Designing a minibinder against a STAS domain

The target was a STAS domain-containing protein from Acidobacteriota. Its binding site centered on a helical stretch with exposed hydrophobic side chains, flanked by charged residues.

Target sequence: MRQKGNTGNLMNVRSRREGNVAVIYAGDYLNKLSGERIERECQNQLDAGCQSLILSFKETQLVNSIGVSILLGVLDAAEKVGATLVFSDLNKANNELFDMLGLSLHVKIMDDEQAAISALQPATIQNHA

Starting design, an 87-residue minibinder: MSEEAKELAKRMKKKLKEIAKKKPGFEEQVEKIIKIIDENPEIREKVAERARKSGILLLQIEYILRFAYEGEEELLEFLEKVLKRLA

Folding the sequences together gives this model.
Amino acid sequence: MRQKGNTGNLMNVRSRREGNVAVIYAGDYLNKLSGERIERECQNQLDAGCQSLILSFKETQLVNSIGVSILLGVLDAAEKVGATLVFSDLNKANNELFDMLGLSLHVKIMDDEQAAISALQPATIQNHA
Amino acid sequence: MSEEAKELAKRMKKKLKEIAKKKPGFEEQVEKIIKIIDENPEIREKVAERARKSGILLLQIEYILRFAYEGEEELLEFLEKVLKRLA
């Protein structure tokens, strides 16, 4: 019983809080099923008033076309409510994919979770709205 | 603005019609989506407005249409959901 929470109930999407920042993990393969779970968790955090989200690709090897569309929907949902969503820990292949598809023009991509947390927890470097 | 919304709607419908020609089993779903676009001017205006602000929504719509044309037809149900949320 090494599960402190019920792991079965948390198997949909792994997430955690670092202060006021929610870190959500995209898992190994971002596809329709896992993407819908990620979208639901992001929306739950947004509905609860979270204004700072990190989608971590630390565990992510592959992203398919349906997964990319879902990511764009999550980015749009965060923008709608004025929340900040960043990506972290993209492997080289996924980083190049997102750059080629134009996502990098609409989302800040950070090297790792610590860089992303630092960008979101201290006062933002943005000097305007 | 109104003119931008009309032009975006024309581009979306053109791409949808191309999908229906390529994917005969999806004509009914394509026609449903076109009807949503045609019957809801607020959807057309919101797509144009959001495209001017950041372009994320437009990128999503264009991405869906491209990959649905290339064989990911289940993305059409996501497009329907995206558009309905704008109403």

All structures and binding outcomes described here came from a structure prediction model, and none was measured.

At the start, the binder's helix 4 laid I56, L59, Q60 and Y63 across the middle of the site, around the target's L72. Helix 3 reached the target's acidic D76 and E79, while helix 5 covered its I66 and formed salt bridges with its K32 and E39. Each design below was made from, and compared with, the best one so far, called the working design. Mutations always refer to the binder.

Design 1. Following R50M/L75S, the binder was predicted to bind far more weakly. R50, in helix 3, had formed a salt bridge with the target's D76, and L75, in helix 5, had rested against its I66. No reliable pose emerged. Methionine lacks the charge and serine the hydrophobic bulk, so either could have been responsible.

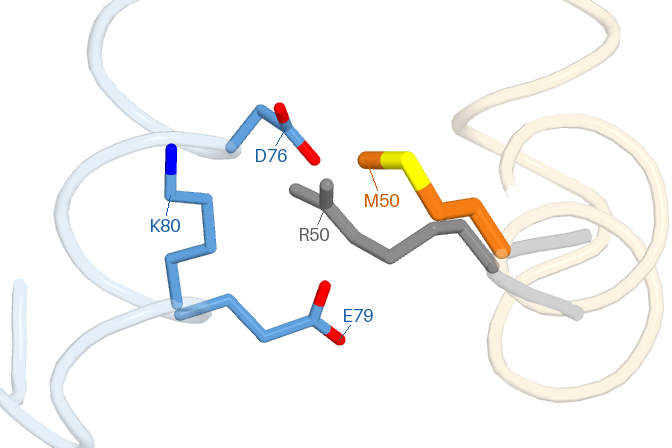
R50M laid onto the earlier pose near target D76, E79 and K80, with the old side chain gray, the new one orange and target residues blue. Throughout, dashed lines are the polar contacts of just the one model drawn; the description keeps to bonds found in a majority of the models.

Design 2. S54K/R85K was strongly unfavorable for predicted binding. S54, in helix 3, had hydrogen-bonded to the target's E79 and, through a backbone bond, to H106, while R85, in helix 5, had paired with its E39. The variant could not be placed with confidence. Lysine may have been too long for the serine's spot or a poor substitute for arginine.

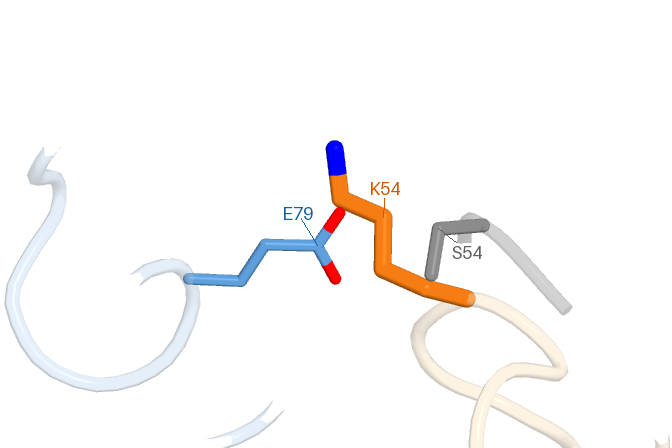
S54K beside target E79.

Design 3. The Q60L variant was predicted to engage the target far less strongly than the working design did. Q60, in helix 4, had touched the target's L72 and hydrogen-bonded to the backbone of its S69. Leucine cannot make that bond, which may explain why no dependable pose was found.

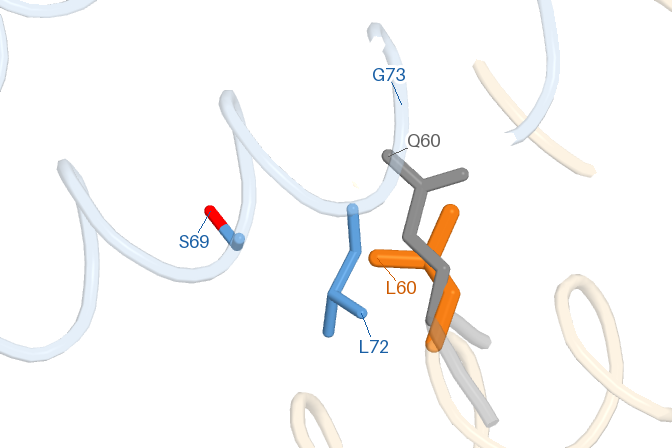
Q60L with target S69, L72 and G73.

Design 4. Q60D/L75Q appeared to hurt modelled binding badly, and the pose was again uncertain. Aspartate is shorter than glutamine and normally cannot donate a hydrogen bond to the target's S69 backbone. Glutamine at 75 put a polar group where leucine had met the target's I66. Their effects could not be separated.

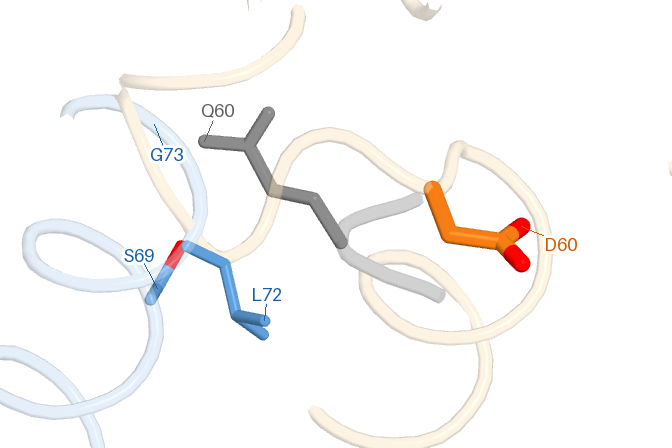
Q60D laid onto the earlier pose near target S69, L72 and G73.

Design 5. With Q60M/R85Q, predicted binding was weaker. M60 lay against the target's L72 and G73 but made no bond to S69. Q85 gave up the salt bridge to the target's E39 and found no lasting partner, and the binder's F78 left I66. The added nonpolar contact apparently did not make up for these losses.

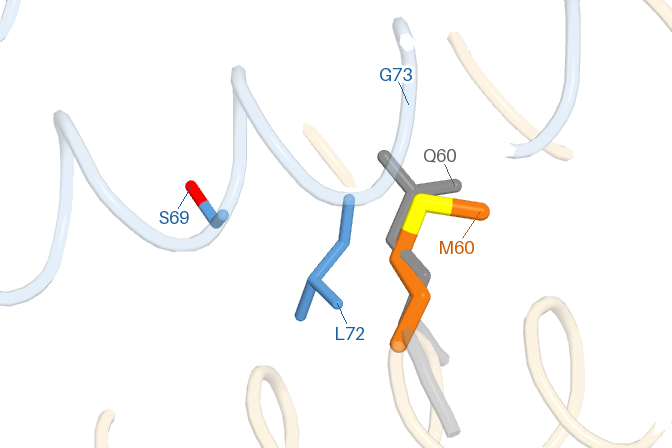
Q60M with target S69, L72 and G73.

Design 6. L59R/L75M was favorable for predicted binding and became the working design. In helix 4, R59 kept leucine's contact with the target's L72 and extended to H106. M75 kept the target's I66 and added S65. The binder's R50 also gained a salt bridge to E79, although F78 lost I66. Longer, flexible side chains may have covered the site better, but neither mutation was tested alone.

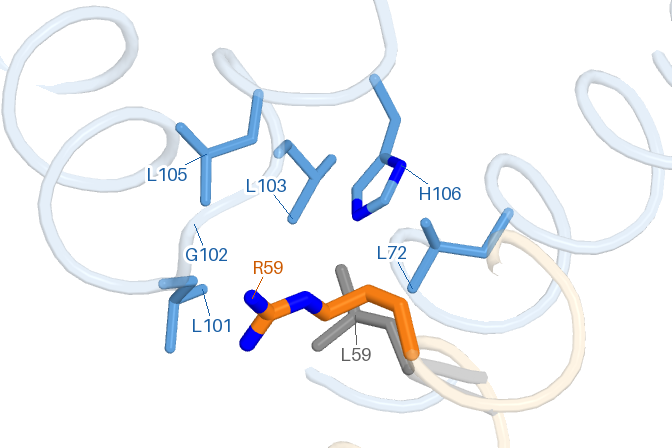
L59R with target L72, H106 and their neighbors.

Design 7. The R50N/R66D variant was predicted to bind far less strongly than the working design, and it had no trustworthy pose. R50 had bridged to the target's D76 and E79, which a short, neutral asparagine cannot do. R66, in helix 4, had only grazed the target's L101. That made R50N the likelier cause, though the charge reversal at 66 could also have mattered.

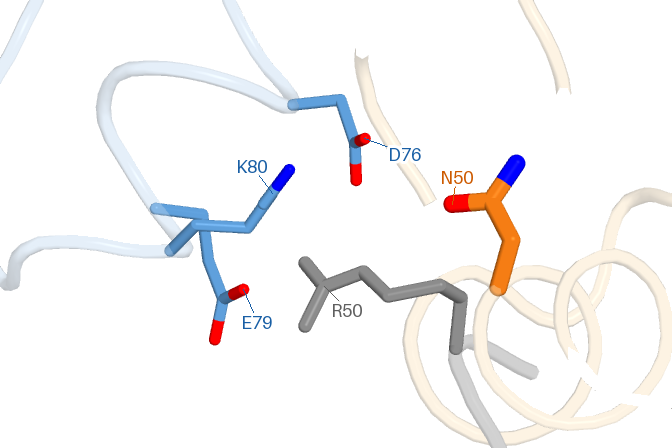
R50N laid onto the earlier pose near target D76, E79 and K80.

Design 8. F67W/R85E seemed to do great harm to computed binding. In helix 4, W67 kept phenylalanine's contacts with the target's S65 and L101 and added V68. R85 had only brushed the target's E39 in the working design, but E85 put a like charge near it. Repulsion was a plausible cause, as was the bulk of tryptophan.

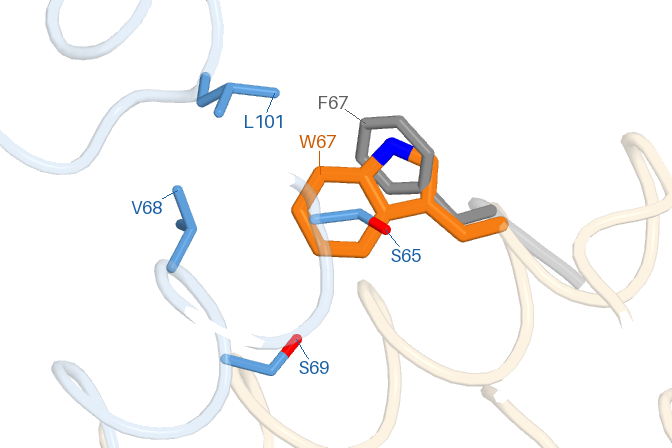
F67W with target S65, V68, S69 and L101.

Design 9. After I56V/Y63K, predicted binding fell sharply and no convincing pose remained. I56 had nestled among the target's L72, L75, D76, E79 and H106. Y63 had spanned the target's S65, V68, S69, L72 and L101 and hydrogen-bonded to the S65 backbone. Valine is smaller, and lysine puts a charge in place of a ring, so both probably weakened the central packing.

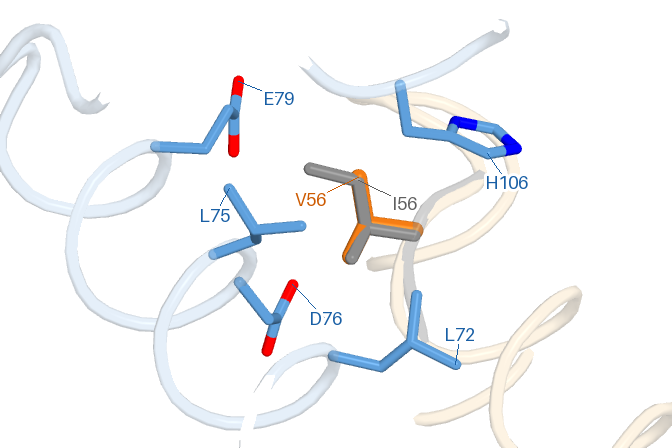
I56V laid onto the earlier pose near target L72, L75, D76, E79 and H106.

Design 10. R59Y/E74R was highly unfavorable in the prediction. Y59 retained the target's L72 and H106 and added a hydrogen bond to its L101 backbone, while R74, in helix 5, touched I66 as glutamate had. However, the pose shifted: the binder's R50 and S54 lost E79, and its I56 lost L72. A new local bond may have been worth less than the overall fit.

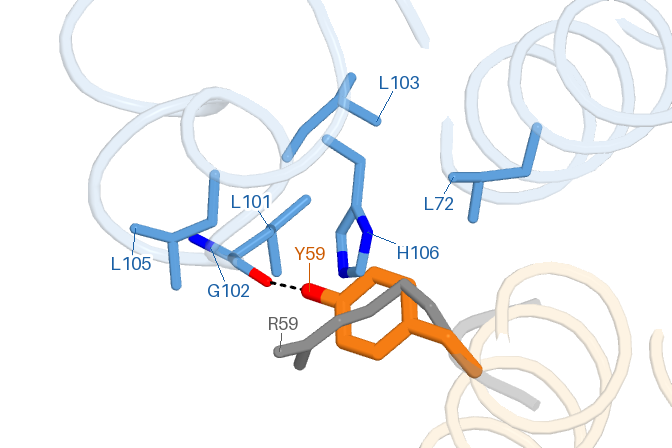
R59Y with target L72, L101, H106 and their neighbors.

Design 11. The I56L variant was modelled as engaging the target much less strongly than the working design. L56 kept the target's L75, D76, E79 and H106 but missed L72. The binder's Y63 lost its bond to the S65 backbone and its S54 left E79, although its K81 gained a salt bridge to E36. Leucine and isoleucine are isomers, so branching shape probably mattered here.

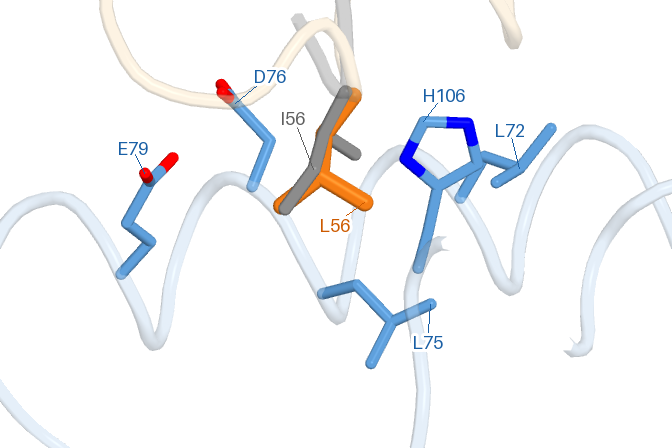
I56L with target L72, L75, D76, E79 and H106.

Design 12. F78Q appeared to help predicted binding and was carried forward. In helix 5, F78 had lain against the target's S69 and I70, whereas Q78 touched I66. The binder's S54 regained its hydrogen bond to E79, while its I56 lost L72 and its E74 lost I66. These exchanges did not clearly explain the gain, though a slimmer side chain may have let the helix settle better.

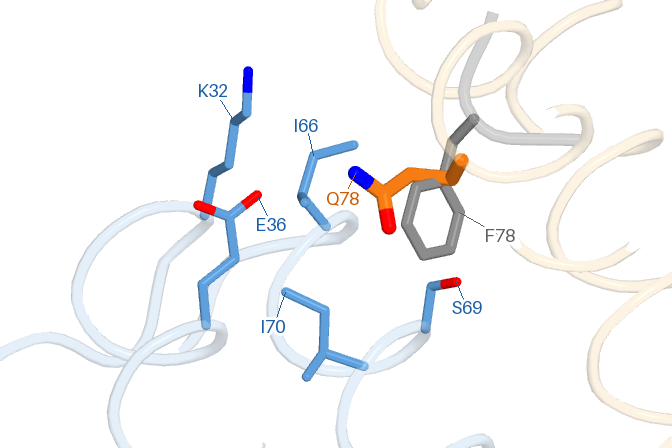
F78Q with target K32, E36, I66, S69 and I70.

Design 13. Following L8I/M12I, the binder was predicted to bind more strongly, and this became the working design. Both positions lay in helix 1 and had no sustained target contact before or after. The binder's E74 returned to the target's I66. Any benefit was presumably indirect, perhaps through packing within the binder.

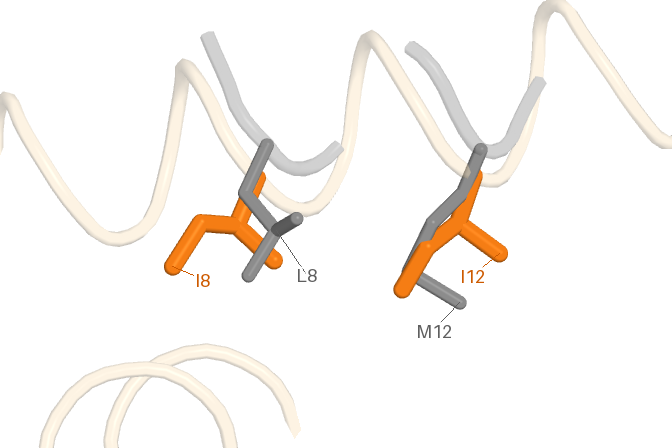
L8I/M12I, with no target residue close enough to be drawn.

Design 14. Q60L, now on the updated working design, was unfavorable for predicted binding. L60 touched the target's S69 and L72 but lacked the backbone hydrogen bond. The binder's R50 lost its bridge to E79 and sat near the like-charged K80, while its E74 left I66 and its L57 met D76. The drop was smaller than in design 3 but again suggested that the glutamine amide mattered.

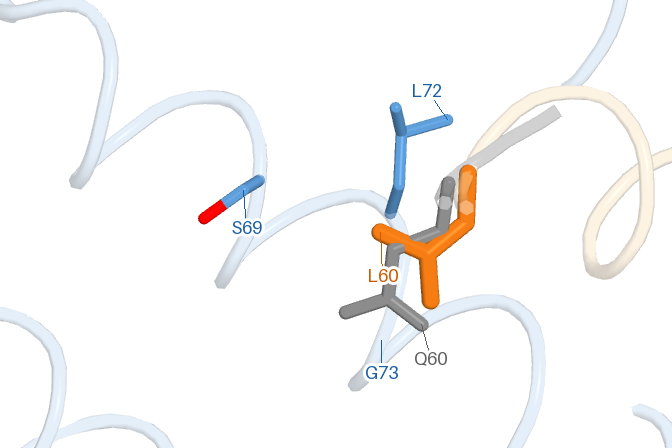
Q60L with target S69, L72 and G73.

Design 15. The M75E variant was expected to bind far less strongly than the working design. M75 had covered the target's S65 and I66, and with glutamate the binder had no well-defined pose. Burying a charge against isoleucine is probably costly. This single mutation supported a need for a nonpolar side chain here, consistent with designs 1 and 4.

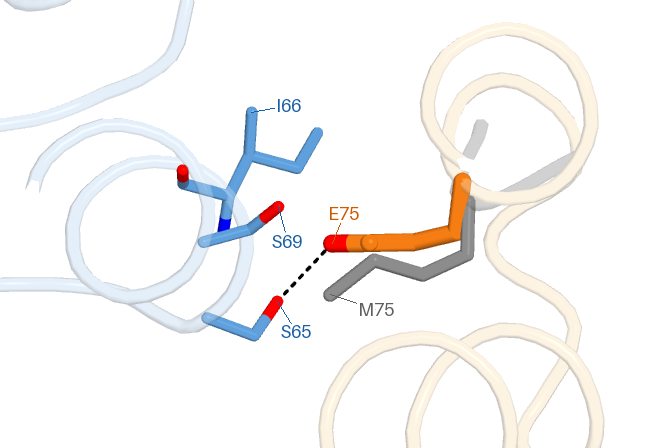
M75E with target S65, I66 and S69.

Design 16. L57I/I64V seemed to hurt predicted binding. These helix 4 positions only skimmed the target before and after, 57 at D76 and 64 at S69. The binder's R50 lost its salt bridge to E79, perhaps through a small change in helix packing, but the direct contacts offered no explanation.

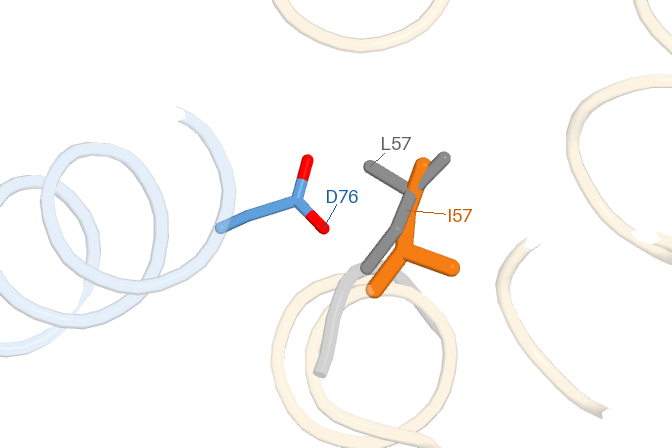
L57I beside target D76.

The best design overall was design 13, carrying L8I/M12I/L59R/L75M/F78Q. It was predicted to bind far better than the starting design, with a confidently modelled interface.

Final design: MSEEAKEIAKRIKKKLKEIAKKKPGFEEQVEKIIKIIDENPEIREKVAERARKSGILLRQIEYILRFAYEGEEEMLEQLEKVLKRLA

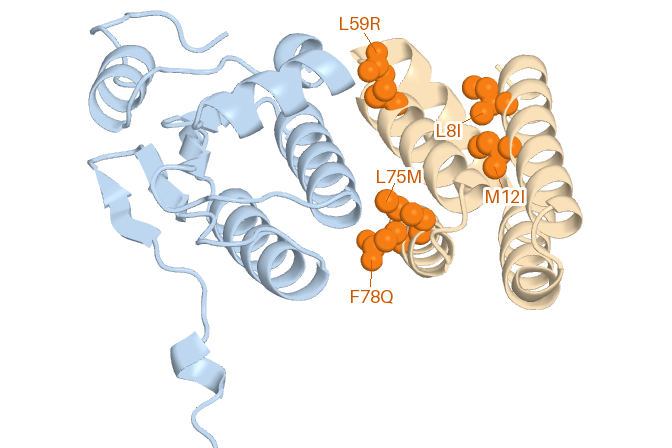
The final complex, with the target pale blue, the binder pale orange and side chains that differ from the start as orange spheres.

The predictions favored a closely fitted center on the binder's helix 4: isoleucine at 56 against the target's L72 and L75, glutamine at 60 bonding to its S69 backbone, and tyrosine at 63 reaching from its S65 to L101. Over the target's I66, they favored a nonpolar side chain at 75, with methionine in the best design, and glutamine over phenylalanine at 78. Around the edge, the best design used R50 against the target's D76 and E79, a small S54 beside E79, and a long R59 on L72. Its E77, K81 and R85 paired with the target's K32, E36 and E39, respectively, and its E72 hydrogen-bonded to S65.

The clearest things to avoid, according to the predictions, were leucine at 56 or 60 and glutamate at 75, each tested alone. Removing the charge at 50 or replacing residues 54, 63 or 85 also accompanied weaker predicted binding, but only in paired mutations, so those preferences were less certain.